# Fitting a nanobody to a Methylocystaceae DNA-binding protein

This site mixes greasy leucines with charged side chains and the exposed backbone of nearby loops. A binder has to cover the hydrocarbon without burying polar groups that then have no partner.

The target is a DNA-binding protein from a Methylocystaceae bacterium, possibly just one domain: MYESKNKYASQKEKLFTLSERLEHGMLKPQEVWSLAGKAKTTFYEDVKAGKVVLRKIGLRSSGVYGPDAKRYIESCLSFVGD

The starting nanobody is: QVQLQESGGGLVQAGGSLRLSCAASGSTSSIVTTGWYRQAPGKEREFVAAINFLGTTEYADSVKGRFTISRDNAKNTVYLQMNSLKPEDTAVYYCAVRAYGLTRYGYWGQGTQVTVSS

Folding the sequences together gives this model.
């Protein structure tokens, strides 16, 4: 019982896991727009514009190849605040 | 909820250096990007530098080569090392963070004054 309640790592470890997937793995579309600071609709407009590429992972699922996601996230870093 | 506390501002002569600190508390594990902004009297707030959870940095053209942003994850603190300061760098400097899933910098510090005298 005690061990099973402590299965998930902290939010810091979750972000660390995502950073590893950005180098070598796949990310879900929601993970990418959440990291990039984009609304869902804006993210899919960027997909249509070719700024980020979706890849099919299965018959009804898509993802973003980690290095492509990383490039996209980094392009969003220069946000001018308001 | 994230609270930010800036420190390290002050008066310095042109050509001098200062290091600003932005200490974060609260829900710090959700921080994706930390940025520094500045506002001089009568001017709009402008971007200075940012660092994200990957360690990727970005700088305004006016500070490239003079300012360095860095992060100490153990202390939940982001630093802005400001070298070769000019009078035009005089401003109130604010740190800000954007949390996972948000589209904007949602948390801001109260600011720290940097004054560069000629």
């Amino acid at each position: 019982m005690y061990e099973s309640k402590n299965k998930y790592a902290s939010q810091k470890e979750k972000l660390f896991t995502l950073s590893e997937r950005l180098e070598h793995g796949m990310l879900k579309p929601q993970e990418v727009w959440s990291l990039a600071g984009k609304a869902k609709t804006t993210f899919y407009e960027d997909v249509k514009a070719g700024k980020v590429v979706l890849r099919k992972i299965g018959l009804r699922s898509s993802g973003v190849y980690g290095p492509d996601a990383k490039r996209y996230i980094e392009s969003c870093l220069s946000f001018v605040g308001d | 909820q994230v609270q930010l506390q800036e420190s390290g501002g002050g008066l310095v002569q042109a050509g001098g250096s200062l290091r600003l600190s932005c200490a974060a508390s609260g829900s710090t594990s959700s921080i994706v990007t930390t940025g520094w902004y500045r506002q001089a009297p009568g001017k709009e707030r402008e971007f200075v530098a940012a660092i994200n959870f990957l360690g990727t940095t970005e700088y305004a053209d006016s500070v490239k080569g003079r300012f360095t942003i860095s992060r100490d994850n153990a202390k939940n603190t982001v630093y802005l090392q400001m070298n070769s300061l000019k009078p035009e760098d005089t401003a109130v400097y604010y740190c800000a963070v954007r949390a996972y899933g948000l589209t904007r910098y949602g948390y801001w510090g109260q600011g720290t004054q940097v004054t560069v005298s000629s």

Numbering runs sequentially along each chain, with no antibody scheme. Nothing here is assayed: structures and effects on binding all come from a model. Each mutant is built on, and compared with, the best design so far.

## CDR2 and the helix carrying target E74

The I31V/L54F mutant is predicted to bind worse. Binder I31 only grazes target L15, and valine has no steady contact. F54 keeps the leucine's packing on target L22 and K70 and reaches E74, but has no polar group to offer that carboxylate. Either substitution could be responsible.

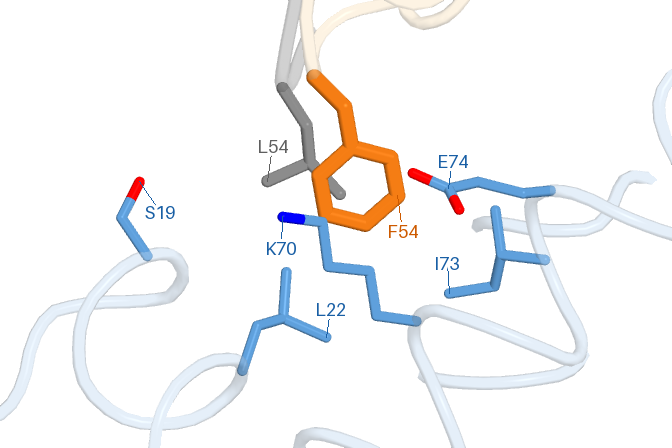
L54F near target L22, K70 and E74, with the old side chain gray, the new one orange and target residues blue. The close-ups each come from a single predicted structure, whose polar contacts are dashed; the text follows the consensus of the predictions, so the two can differ.

L54Y with T56S is predicted to bind better and becomes the best design so far. Y54 covers the same residues as phenylalanine and adds a hydrogen bond to target E74, a plausible source of the gain. S56 keeps the threonine's hydrogen bond to E74 but gives up target L77, while binder F53 picks up target L15.

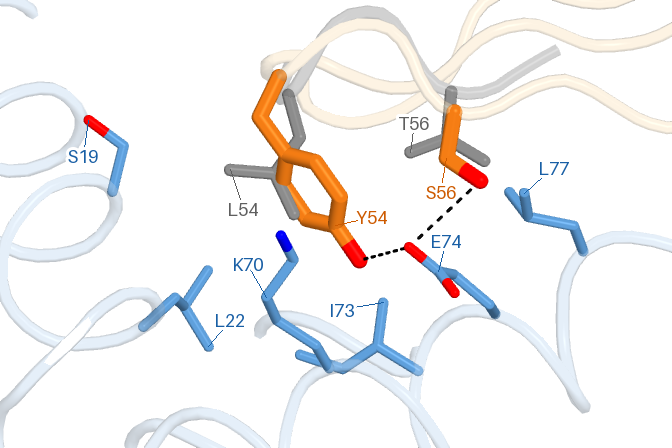
L54Y and T56S beside target L22, K70, E74 and L77.

Combining S30L, N52M and Y54W gives worse predicted binding. Binder position 30 still rests on target Q11, and M52 adds target E74 to its contact with L77. W54 reaches target I73 but loses the hydrogen bond to E74, and binder R98 loses its bond to the target S34 backbone. Those losses may outweigh the extra packing.

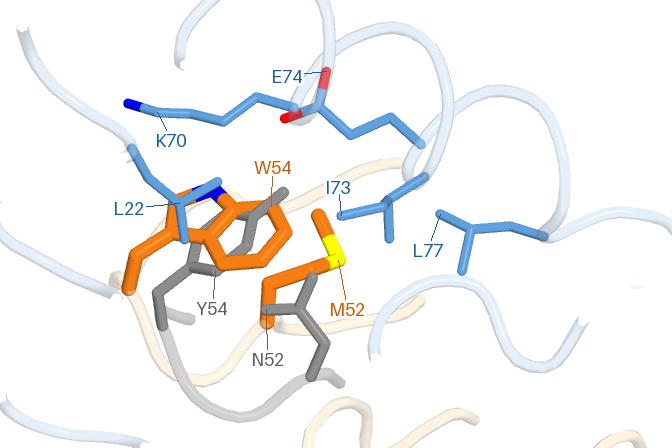
Y54W and N52M among target L22, K70, I73, E74 and L77.

## The loops around target L15, L35 and G37

T103W is predicted to bind far worse. Binder T103 lies against the target's G37, K38 and A39 loop, and with tryptophan the model finds no reliable pose. The large ring probably cannot fit so close to the backbone.

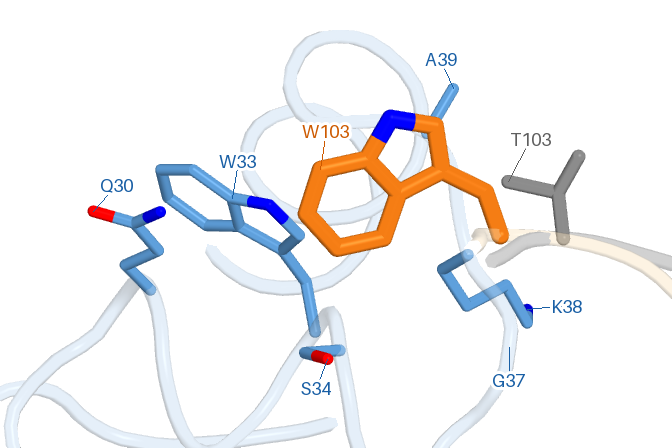
T103W beside target G37, K38 and A39.

Predicted binding is also far worse for F53Y. Binder F53 packs against target L15, S19 and L35, and the mutant cannot be placed with confidence. In this version of the interface, the added hydroxyl may be crowded or lack a partner.

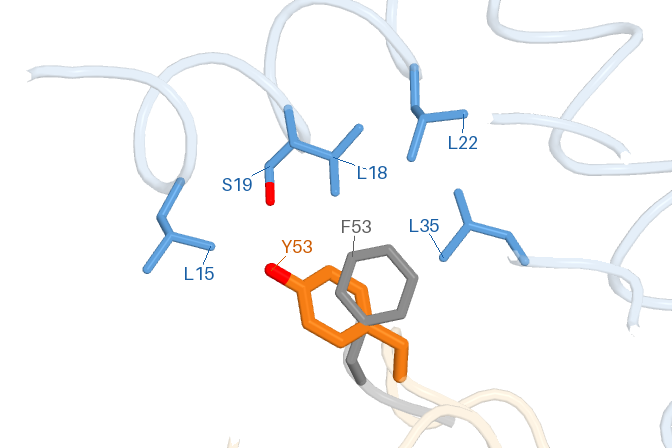
F53Y among target L15, S19, L22 and L35.

The S29Y/I31V/T33E mutant is predicted to bind far worse, and no convincing complex emerges. Binder S29 normally touches target K12, while I31 and T33 skim target L15 and L77. A bulky ring at the rim or a charge beside a leucine could each be costly, but their effects cannot be separated.

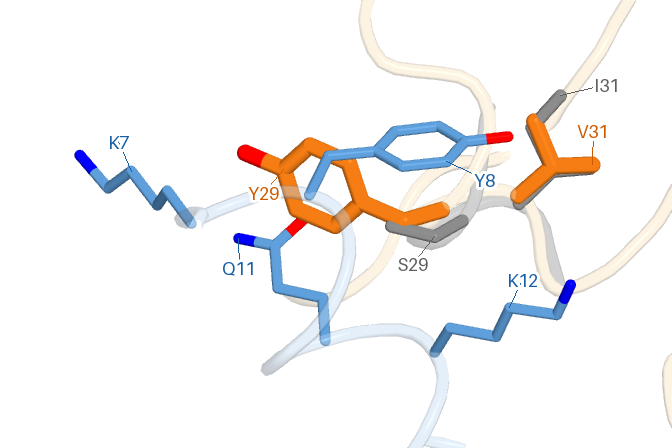
S29Y and I31V overlaid on the earlier design's pose, near target Y8, Q11 and K12.

S30L, R98K and Y105R together give far worse predicted binding, with no dependable pose. Binder S30 touches target Q11, and Y105 brushes target F79 and G81. R98 hydrogen-bonds to the backbone of target S34 and L35. Lysine keeps the charge but lacks arginine's broad spread of donors, making it a suspect, though an unproven one.

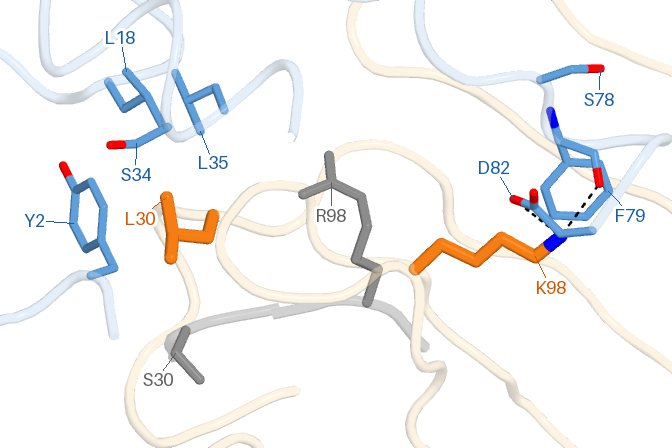
R98K and S30L, with target S34, L35, F79 and D82.

V32I adds just one carbon, yet is predicted to bind far worse. Isoleucine still packs on target L35, but binder Y100 loses target K14 and L15, and binder E58 loses target S78. The extra bulk seems to disturb how the neighboring loops sit.

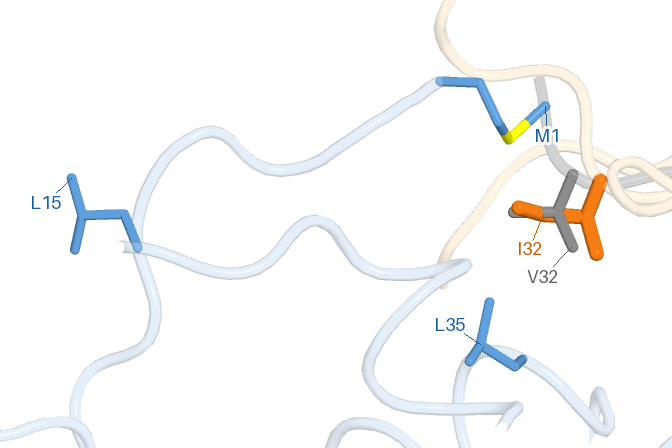
V32I beside target L15 and L35.

For S29A/V32K/F53Y, the prediction is again far worse binding, without a credible pose. The mutant trims the binder's contact with target K12 and puts a charge where V32 meets target L35. It also includes F53Y, which is damaging alone on this background, so the other substitutions cannot be judged.

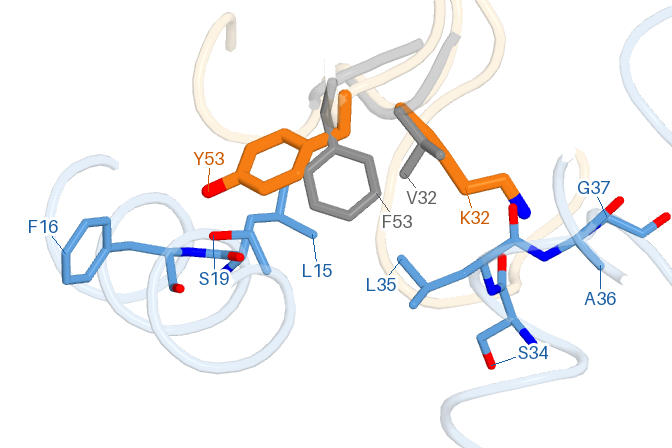
F53Y and V32K overlaid on the earlier design's pose, near target L15, S19 and L35.

## CDR2 and the edges of the interface

The reversion Y54L is predicted to bind worse. Leucine retains target L22 and K70 but loses both the packing and the hydrogen bond at E74. Binder F53 also leaves target L15. Since S56 stays in place, this mutant shows that the tyrosine itself contributes in the model.

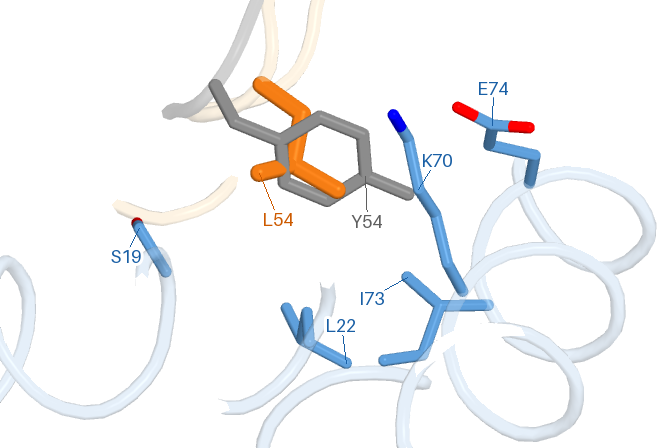
Y54L beside target L22, K70 and E74.

T28L leaves predicted binding about the same. Neither side chain at this CDR1 position makes lasting contact with the target, so the added hydrocarbon has nothing to cover. The binder keeps T28.

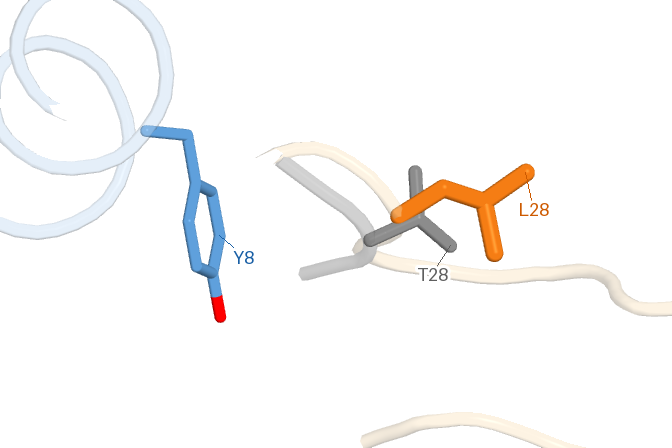
T28L with target Y8.

T57S is likewise predicted to make little difference and is not kept. Both residues merely brush target L77, and binder E58 loses its contact with target S78 at no evident cost.

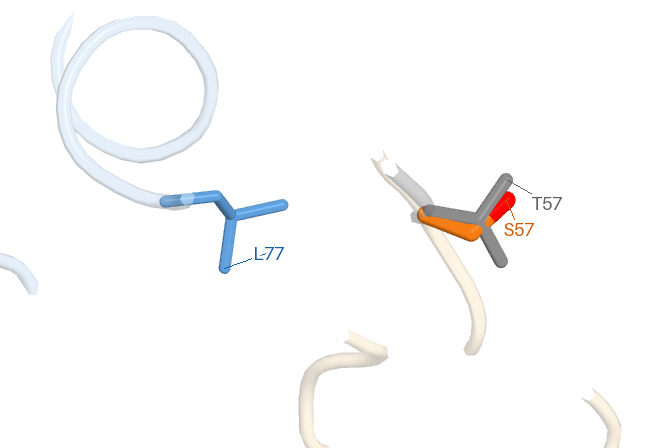
T57S near target L77.

N52F is predicted to bind better, making it the best design so far. The binder's asparagine touches only target L77, whereas the ring spans I73, E74 and L77, a largely nonpolar surface that should suit it. The framework engages further too: binder Y37 hydrogen-bonds to the target L77 backbone and joins binder R45 against target F79. Some contacts lapse, including binder S29 with target K12.

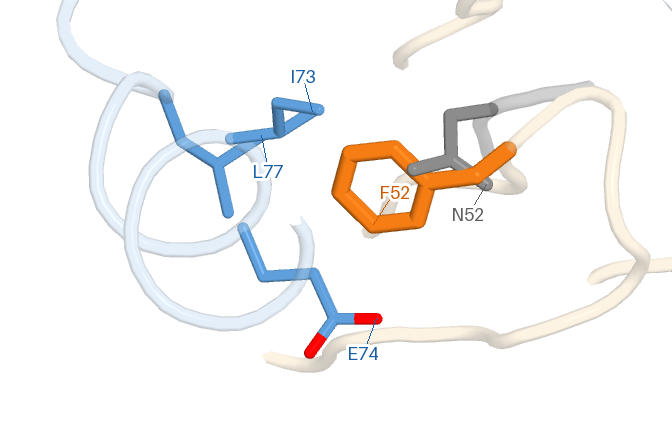
N52F against target I73, E74 and L77.

## CDR3 and the surface from target L15 to C76

S29N with R98W is predicted to bind far worse, and the model cannot settle on a complex. By now binder S29 is hardly in contact, while R98 hydrogen-bonds to the backbone of target A36 and C76. Tryptophan is unlikely to reproduce that bridge, so it is the more probable cause.

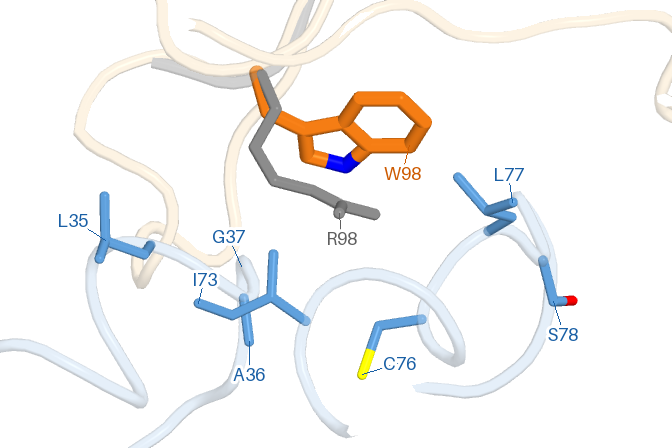
R98W overlaid on the earlier design's pose, near target A36, G37 and C76.

With Y100R, predicted binding is far worse. Binder Y100 covers target L15, L18, S34 and L35, but arginine keeps only S34. The pose shifts, and binder Y37 loses its hold on target L77 and F79. A flexible, charged chain looks like a poor replacement for a ring lying over leucines.

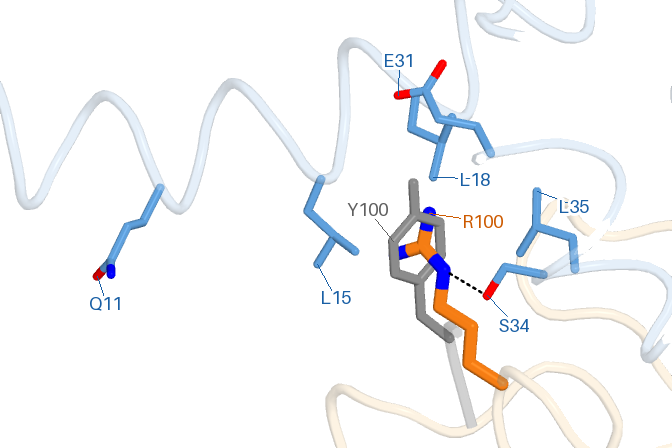
Y100R near target L15, L18, S34 and L35.

The V32T/Y100K mutant is also predicted to bind far worse and has no trustworthy pose. Binder V32 and Y100 both pack on target L15 and L35. Both substitutions bring polar groups to that greasy patch, where shedding water is probably expensive.

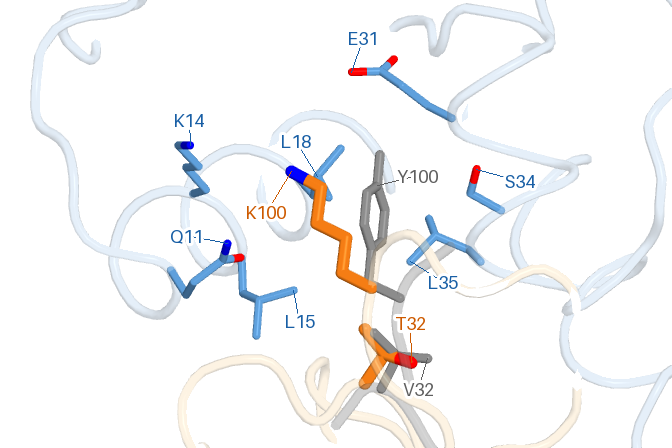
Y100K and V32T around target L15, L18 and L35.

## CDR2 between target S19 and E74

Y54I gives far worse predicted binding, with no reliable placement. The binder loses the ring that lies on target L22 and K70 and the hydroxyl that bonds to E74. Leucine lacks these too and costs less, so isoleucine's branch next to the backbone may be an added problem.

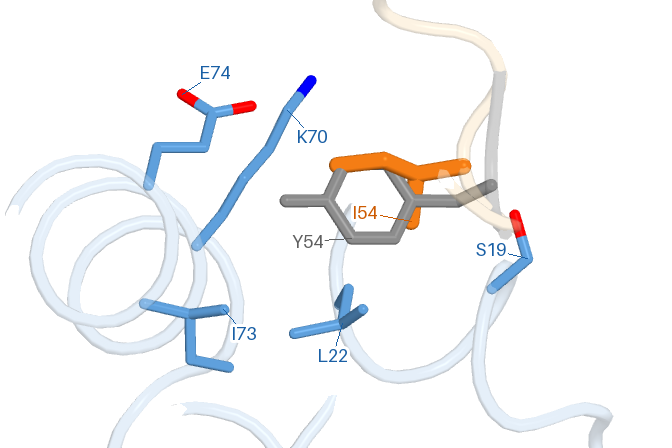
Y54I beside target L22, K70 and E74.

F53Y, E58R and G106A together are predicted to bind better, and all carry forward into the best design so far. Binder E58 sits near the like charge of target E74, and R58 turns that repulsion into a salt bridge while still packing on target L77. Y53 hydrogen-bonds to the backbone of target L15 and S19. Binder position 106 has no steady contact before or after.

The charge reversal is an attractive explanation, but it is not tested alone. F53Y, so costly earlier, now has F52 and R58 nearby, which may seat the loop so that the hydroxyl finds partners.

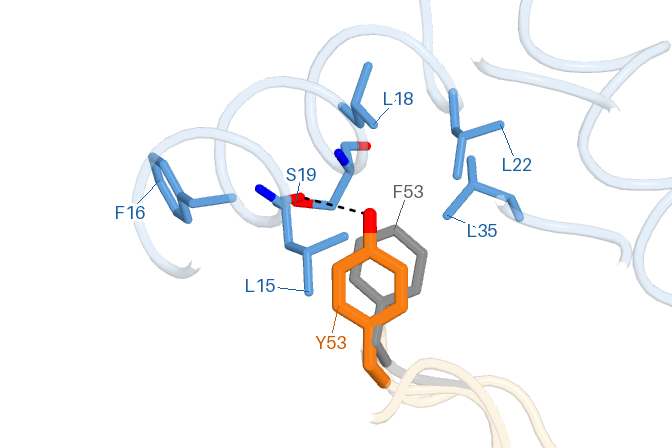
F53Y among target L15, S19, L22 and L35.

Y53G is predicted to bind far worse and yields no convincing pose. Glycine removes the binder's packing on target L15, S19 and L35, along with the hydroxyl's hydrogen bonds. It probably leaves a cavity and loosens the loop as well.

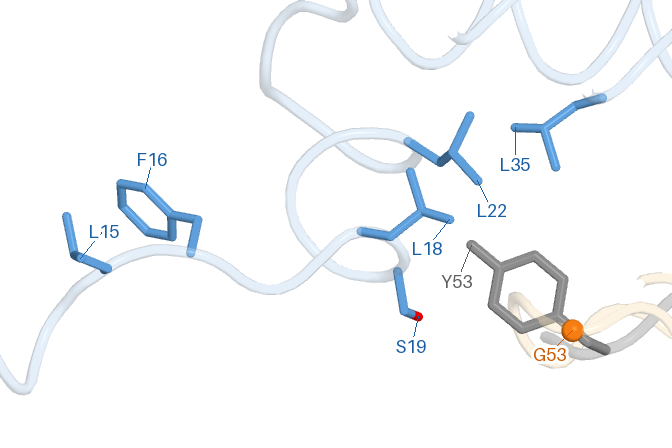
Y53G near target L15, S19 and L35.

## The interface as a whole

The best design overall carries N52F, F53Y, L54Y, T56S, E58R and G106A. It has a confidently modelled interface and is predicted to bind far better than the start.

Its sequence is: QVQLQESGGGLVQAGGSLRLSCAASGSTSSIVTTGWYRQAPGKEREFVAAIFYYGSTRYADSVKGRFTISRDNAKNTVYLQMNSLKPEDTAVYYCAVRAYGLTRYAYWGQGTQVTVSS

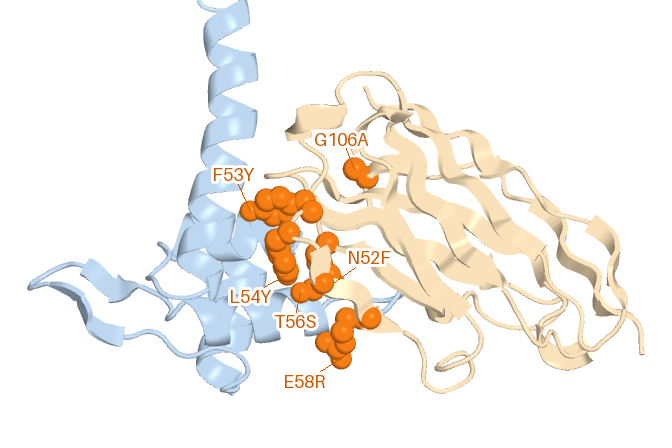
The final complex, with the target pale blue, the binder pale orange and side chains that differ from the start as orange spheres.

The predictions favor aromatic cover for this target's leucines. Binder F52 lies over target I73 and L77, while binder Y100 and a ring at 53 cover the patch around target L15 and L35, with a compact valine at 32. Tyrosine at 53 is favored only in the later combination that includes F52 and R58.

Polar groups do best with specific partners. Target E74 takes hydrogen bonds from binder Y54 and S56 and a salt bridge from R58. Binder R98, G101, R104 and framework Y37 hold exposed target backbone.

The predictions argue against charges over the leucine patch, extra bulk at binder positions 32 and 103, removing the ring at 53, and replacing Y54 or, less certainly, R98. The substitutions tried at peripheral positions 28 and 57 change little.